# Substitutions in a minibinder against a Sagittula polyketide cyclase/dehydrase

The target is a Sagittula protein of the polyketide cyclase/dehydrase and lipid transport family, possibly one domain of it: MGLILTYHDIDASAPVAARADILIDAPASAVWAVLSDIQSWPAWFRNVEWISAHIPPVPGTAFEMRASGQTVRARLQVVDATHQLGWTGTALFVSTGHLVTLEDRGKATHVHATASYRGAWPLALSKQAKRHAKALLIEGLADLKAASEGKKPTMHRAA

The starting design is a 63-residue minibinder: MSEYNVADYDVDDGRPLTPEEKERNRKEDAEFAAMLKSANELAEEYGYNPAPVMEAFAKKWGI

This is the structural model for those sequences.
């Protein structure tokens, strides 16, 4: 893997809709184990209701999930163990890019997440859409923290 | 939870919002949620085929 997209932009042509970060009191290997086990996301990730069956964590893997009331057709783009997970998704009129970067701090991990939008939906660049995306990132990072630290997950959001 | 930190600050520059700005954002976000719900319902009706969903959505919302 010689070239990896930066956490600022998984698709250089797509504007970043939101970014968030969190400090997780677990080593990067533990955070990675939770994050990269994509088929288990519904167990801890409150805004993911289900995910398609077995998903090997390699670049190019396509999968489907129900996230925030939408069926999303997704594809892994970056799988850099203990450092970075990136995926794209297509739902309705919009395509999204997601990048989660882990910065090793020994017994803790600083995690950065971005969401970017692609496509022709004019509302996708609105402040409303950015607020929505930011709230989802904050919730997702909080859920990743809880799961990585061995705490009980938040109940799934009703559709 | 959805009404806490994100609702209190501007999403672009992070400055604290005035009460008037918070109320405007709440109204805008409610309209956005309604549009998303409508889009999801149309997607279910048309089997997630983007072209007829986009056509029906634009007709329904006048865009």
């Amino acid at each position: 893997m010689g070239l990896i997209l930066t956490y600022h932009d998984i698709d250089a042509s797509a504007p970043v809709a939101a970014r968030a970060d969190i400090l997780i009191d677990a080593p990067a290997s533990a955070v990675w184990a939770v994050l990269s086990d994509i088929q288990s996301w519904p167990a801890w990730f409150r805004n993911v209701e289900w995910i398609s069956a077995h998903i090997p964590p390699v670049p190019g893997t396509a999968f489907e999930m129900r996230a925030s009331g939408q069926t999303v057709r997704a594809r892994l783009q970056v799988v850099d163990a203990t450092h970075q997970l990136g995926w794209t998704g297509t739902a309705l009129f919009v395509s999204t890019g997601h990048l989660v970067t882990l910065e090793d701090r020994g017994k803790a991990t600083h995690v950065h997440a971005t969401a970017s939008y692609r496509g022709a939906w004019p509302l996708a660049l609105s402040k409303q859409a950015k607020r929505h995306a930011k709230a989802l990132l904050i919730e997702g990072l909080a859920d990743l923290k809880a799961a990585s630290e061995g705490k009980k997950p938040t109940m799934h959001r009703a559709a | 939870m959805s009404e806490y930190n994100v609702a209190d600050y501007d999403v672009d520059d992070g400055r604290p919002l005035t009460p008037e700005e918070k109320e405007r954002n709440r109204k805008e976000d409610a309209e956005f949620a309604a549009m998303l719900k409508s889009a999801n319902e149309l997607a279910e009706e048309y089997g997630y085929n983007p072209a007829p969903v986009m056509e029906a959505f634009a007709k329904k919302w006048g865009i």

The site has two parts. One is a strongly basic target helix carrying Lys127, Lys130, Arg131 and Lys134, which the binder meets with its N-terminal loop and first helix. The other is a neighboring surface of strands and loops, where the target's Arg66 and Thr71 face polar binder side chains and its Leu92 and Phe93 lie against the binder's second helix.

All structures and outcomes here are computed, so even plausible effects on binding are only predictions. Each design is compared with the working design, the best so far.

## Design 1: N25K

N25K is far inferior by the score. Asn25, in the binder's first helix, packs against the target's Arg131 and hydrogen-bonds to it, whereas the lysine variant cannot be placed with confidence. A positive charge probably sits badly beside that arginine.

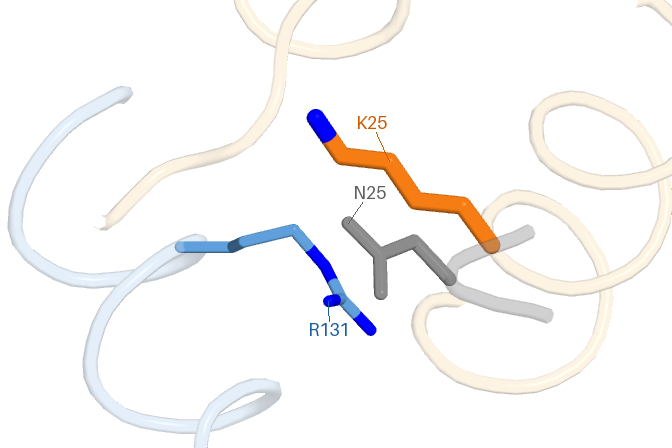
N25K beside the target's Arg131, with the old side chain gray, the new one orange and target residues blue. Dashes in these pictures mark polar contacts in a single prediction; the text counts only contacts that most of the models share.

## Design 2: M35I

By the score, M35I is inferior. The methionine, also in the first helix, rests on the target's Leu123. Isoleucine meets the target's Trp121 instead, and the binder's Val11 loses contact with the target's Lys127. A flexible, unbranched chain may fit here better than a β-branched one.

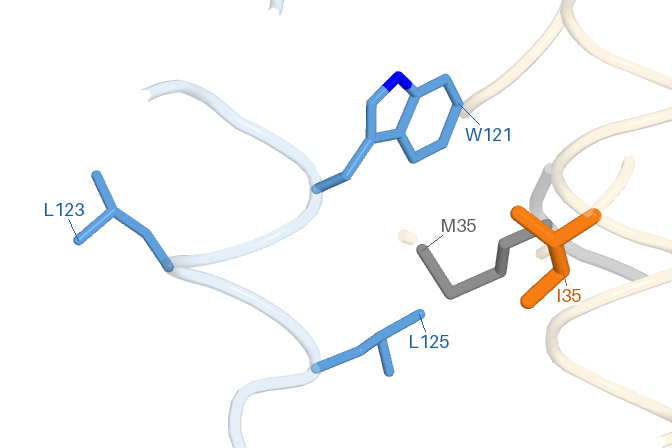
M35I with the target's Trp121, Leu123 and Leu125.

## Design 3: V6P

V6P leaves the score about level. In the binder's N-terminal loop, valine lies against the target's Arg131, Lys134 and Ala135, while proline touches Ile138 farther along that helix. One small nonpolar contact seems to stand in for another.

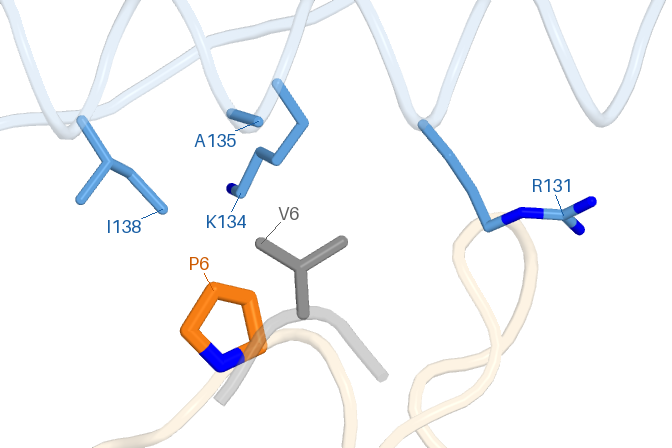
V6P with the target's Arg131, Lys134, Ala135 and Ile138.

## Design 4: Y4F

With Y4F, the score is essentially unchanged. Either ring packs from the binder's loop onto the target's Ile138, which suggests that the tyrosine hydroxyl adds little.

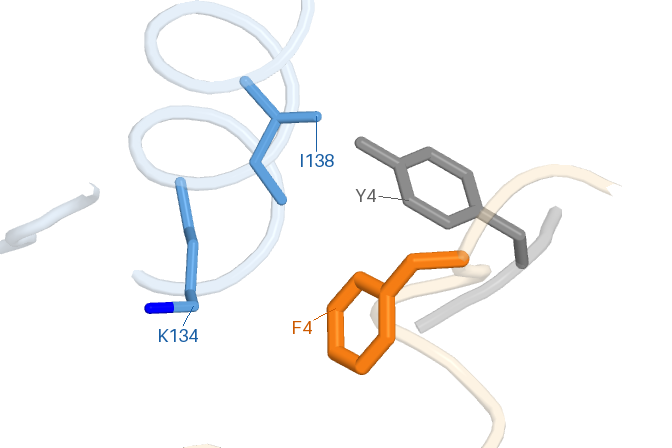
Y4F with the target's Lys134 and Ile138, the old binder laid onto the new pose.

## Design 5: D12W

The D12W design is markedly inferior by the score. The binder's loop residue Asp12 forms salt bridges with the target's Lys127 and Lys130, and with tryptophan no reliable binding mode emerges. Lost charge pairing, added bulk or both could be responsible.

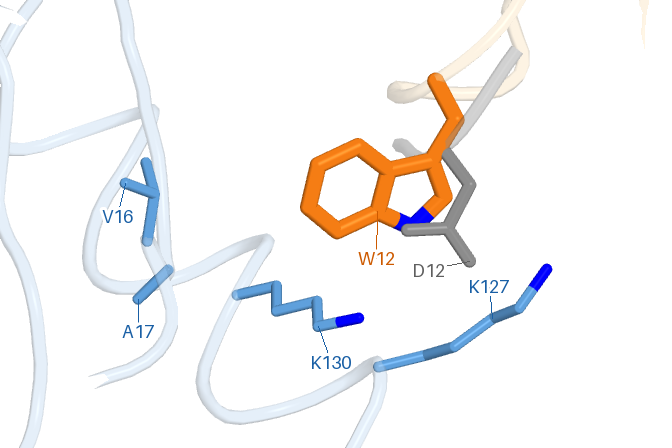
D12W laid onto the earlier design's pose, with the target's Val16, Ala17, Lys127 and Lys130.

## Design 6: V6P and F32Y

Together, V6P and F32Y are on a par with the working design by the score. This time the proline keeps valine's contacts and adds the target's Ile138. In the first helix, the tyrosine retains phenylalanine's packing on the target's Leu123, Gln128, Ala129 and His132, and gains a hydrogen bond to Trp121. The extra contacts bring no evident benefit, and the original residues stay.

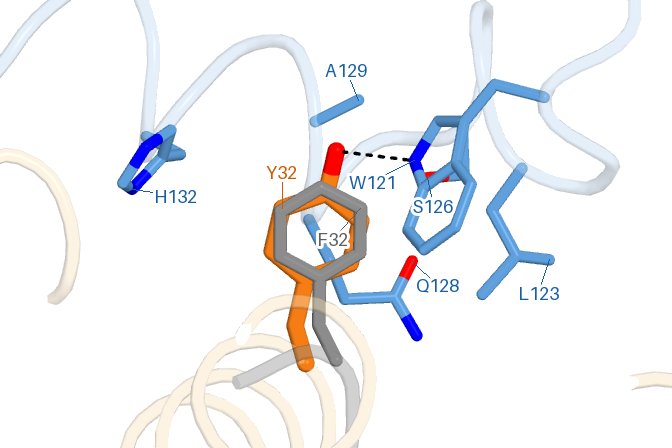
F32Y with the target's Trp121, Leu123, Ser126, Gln128, Ala129 and His132.

## Design 7: E28H

E28H makes little difference to the score. The glutamate in the first helix forms a salt bridge with the target's Arg131, while histidine leans on the target's Gln128. This bridge appears dispensable, perhaps because the binder's Asp29 also pairs with the arginine.

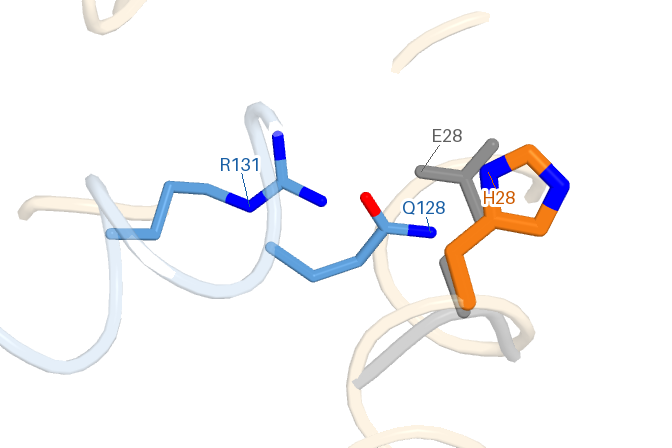
E28H with the target's Gln128 and Arg131.

## Design 8: D12L

The score rates D12L inferior. Leucine still reaches the target's Lys127 and Lys130, but only packs against them where aspartate formed salt bridges. Taken with D12W, this suggests that the charge itself matters and that a large ring costs still more.

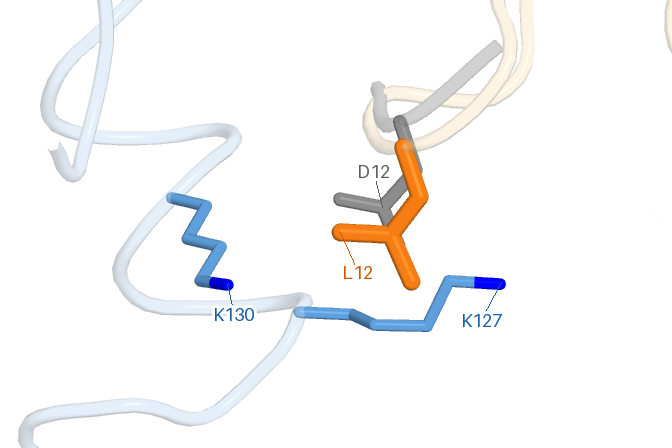
D12L with the target's Lys127 and Lys130.

## Design 9: V6I

For V6I, the score hardly moves. Isoleucine keeps valine's contact with the target's Ala135 and trades Arg131 and Lys134 for Ile138. As with proline, this loop position seems content with a modest nonpolar side chain.

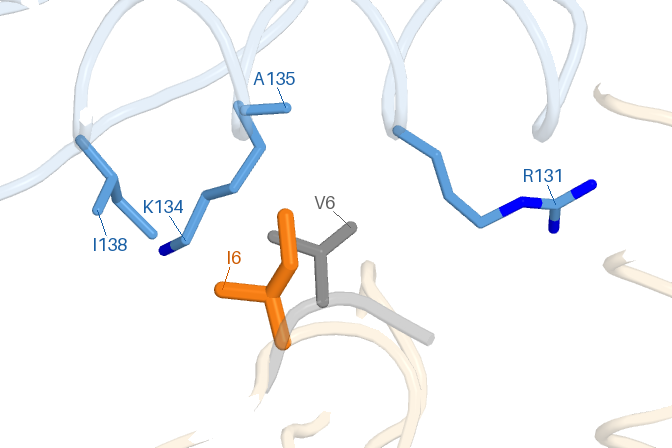
V6I with the target's Arg131, Lys134, Ala135 and Ile138.

## Design 10: M1A and D29E

The pair M1A and D29E is far inferior by the score, and the modelled pose becomes uncertain. The binder's Met1 has no steady contact with the target, whereas its Asp29 packs against the target's Arg131 and forms a salt bridge with it. Glutamate keeps the charge but may reach too far. That makes D29E the likelier cause, although neither substitution is tested alone.

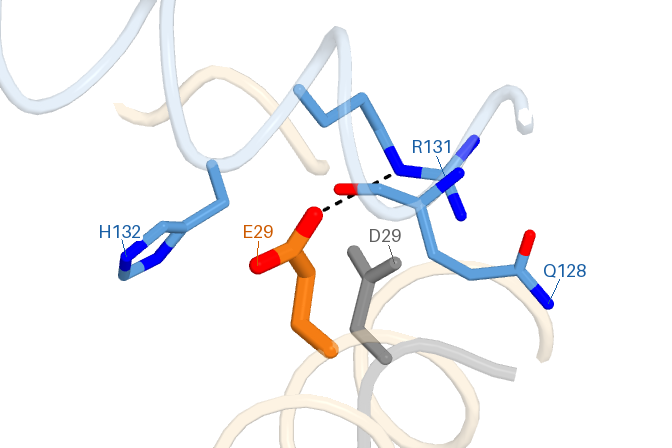
D29E with the target's Gln128, Arg131 and His132.

## Design 11: N40E and A43Y

N40E with A43Y is superior by the score and becomes the working design. Both lie in the binder's first helix. Asn40 hydrogen-bonds to the backbone of the target's Gly69. Glutamate instead packs on the target's Arg66 and Gln70, forms a salt bridge with Arg66, and hydrogen-bonds to both the backbone and side chain of Thr71. Ala43 only grazes the target's Leu92, while tyrosine packs against it.

Elsewhere, the binder's Glu44 loses its bridge to the target's Arg66, Phe32 exchanges the target's Leu123 for Leu125, and Met35 gains the target's Trp121. A well-anchored carboxylate and a fuller nonpolar contact could each help, and their contributions cannot be separated.

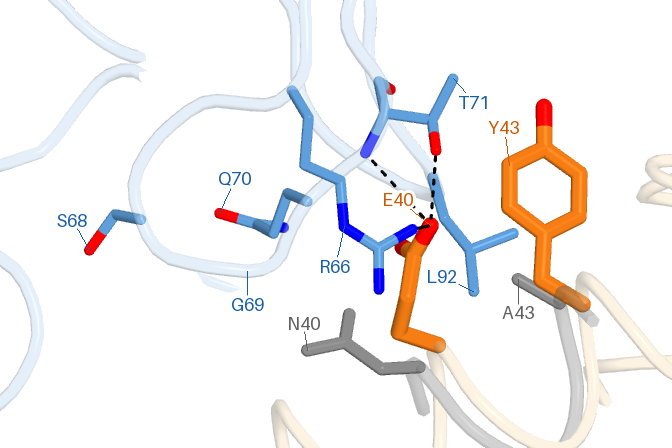
N40E and A43Y with the target's Arg66, Ser68, Gly69, Gln70, Thr71 and Leu92.

## Design 12: F32K

Against the new working design, F32K is greatly inferior by the score. The phenylalanine now lies against the target's Trp121, Leu125, Gln128, Ala129 and His132. Lysine loses the last two, the pose shifts, and the binder's Val6 comes away from the target's Arg131 and Lys134. New hydrogen bonds from the binder's Asn25 and Asp29 do not compensate. Since tyrosine is tolerated, this spot probably needs a broad, uncharged ring.

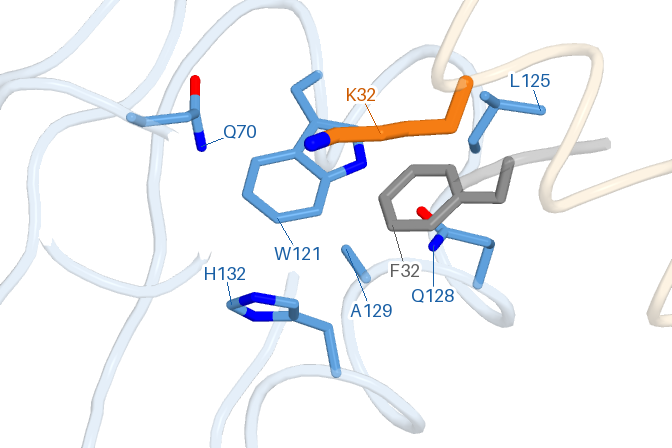
F32K with the target's Gln70, Trp121, Leu125, Gln128, Ala129 and His132.

## Design 13: L36E

L36E proves far inferior by the score. One helical turn beyond the binder's Phe32, leucine packs on the target's Trp121 and His132. Glutamate hydrogen-bonds to the histidine but gives up that packing, and Phe32 loses the target's Leu125. A carboxylate is probably a poor replacement for hydrocarbon against these rings.

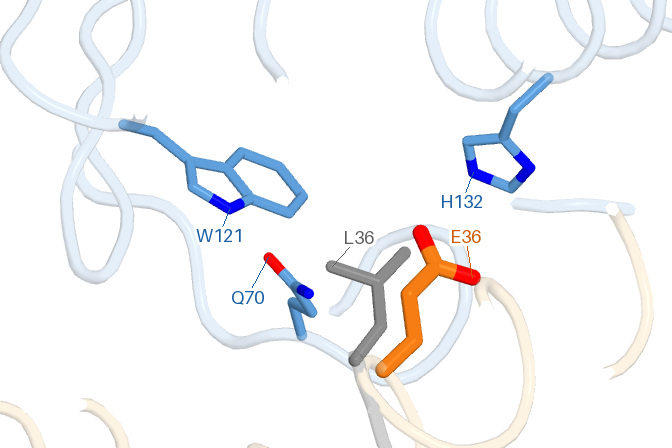
L36E with the target's Gln70, Trp121 and His132.

## Design 14: L36I

By the score, L36I is comparable to the working design. Isoleucine keeps leucine's contact with the target's Trp121 and touches Gln70 in place of His132. Preserving nonpolar packing on the tryptophan may be enough to hold level.

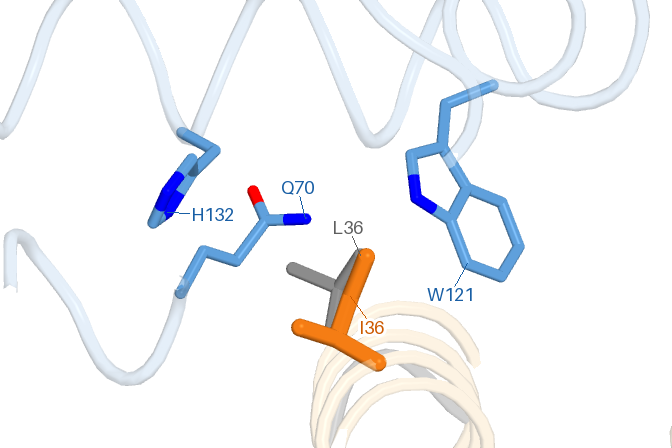
L36I with the target's Gln70, Trp121 and His132.

## Design 15: L36R

L36R is superior by the score and is carried forward as the working design. Arginine packs on the target's Trp121 and His132, just as leucine does. Nearby, the binder's Met35 gains the target's Leu125, Ala39 gains the target's Phe93, and Glu44 recovers its salt bridge with the target's Arg66.

Arginine's long stem and flat guanidinium group can lie against aromatic rings, which might explain why it suits this spot when glutamate does not. Its own contacts do not account for its edge over leucine, so the gain may come from the neighbors settling more closely.

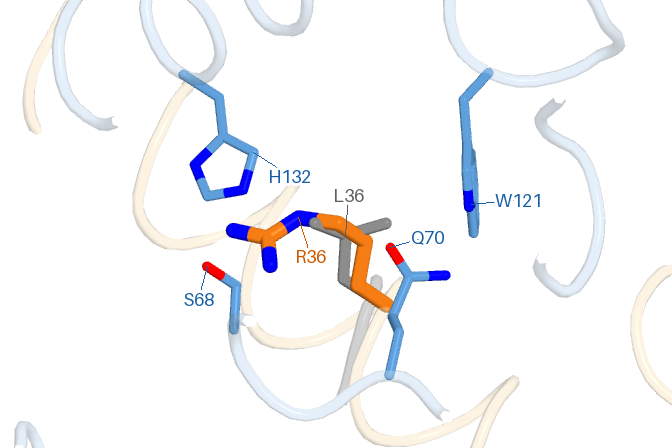
L36R with the target's Ser68, Gln70, Trp121 and His132.

## Design 16: D10W

The score finds D10W far inferior. Asp10, in the binder's loop, forms a salt bridge with the target's Lys127, and the tryptophan variant has no dependable pose. As at position 12, losing an acid and adding a bulky ring may both contribute.

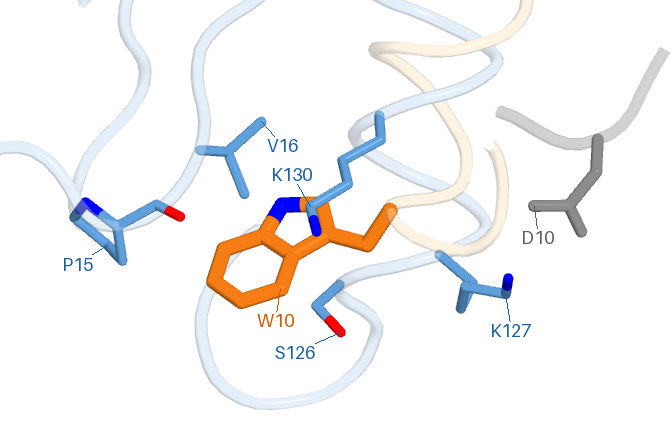
D10W laid onto the earlier design's pose, with the target's Pro15, Val16, Ser126, Lys127 and Lys130.

## The final design and what the target wants

The best overall is design 15, carrying L36R, N40E and A43Y: MSEYNVADYDVDDGRPLTPEEKERNRKEDAEFAAMRKSAEELYEEYGYNPAPVMEAFAKKWGI

It is superior to the starting design by the score, and its interface is predicted with confidence.

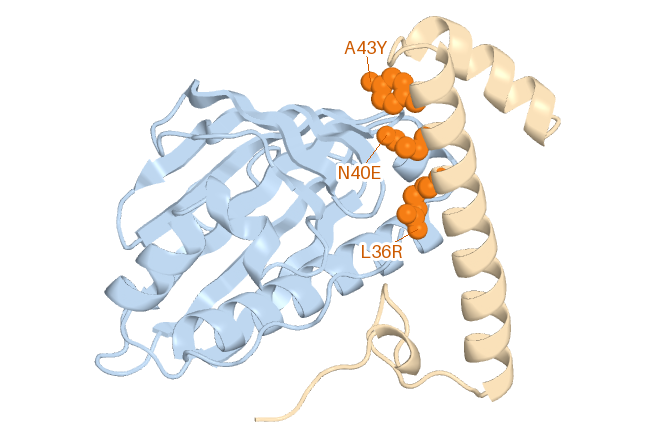
The whole final complex, with the target pale blue, the binder pale orange and the side chains that differ from the start as orange spheres.

Along the target's basic helix, the predictions favor short acidic and polar binder side chains: Asp10 and Asp12 facing the target's Lys127 and Lys130, and Asn25 and probably Asp29 facing its Arg131. Binder positions 4, 6 and 28 are more forgiving.

Around the target's Trp121, Leu125 and His132, they favor an aromatic ring at binder position 32, methionine at 35 and a side chain that can pack against rings at 36, where arginine does best. Toward the strands, they favor the binder's Glu40 and Tyr43 as a pair, meeting the target's Arg66, Thr71 and Leu92. The binder's Val53, Met54 and Phe57 cover the target's Leu92 and Phe93, though they remain untested.

The predictions argue against replacing the binder's loop aspartates with hydrophobic residues, and against lysine at 25 or 32, isoleucine at 35 and glutamate at 36. Although much of the site is basic, an acid is favored only where it has a cationic partner and displaces no useful packing.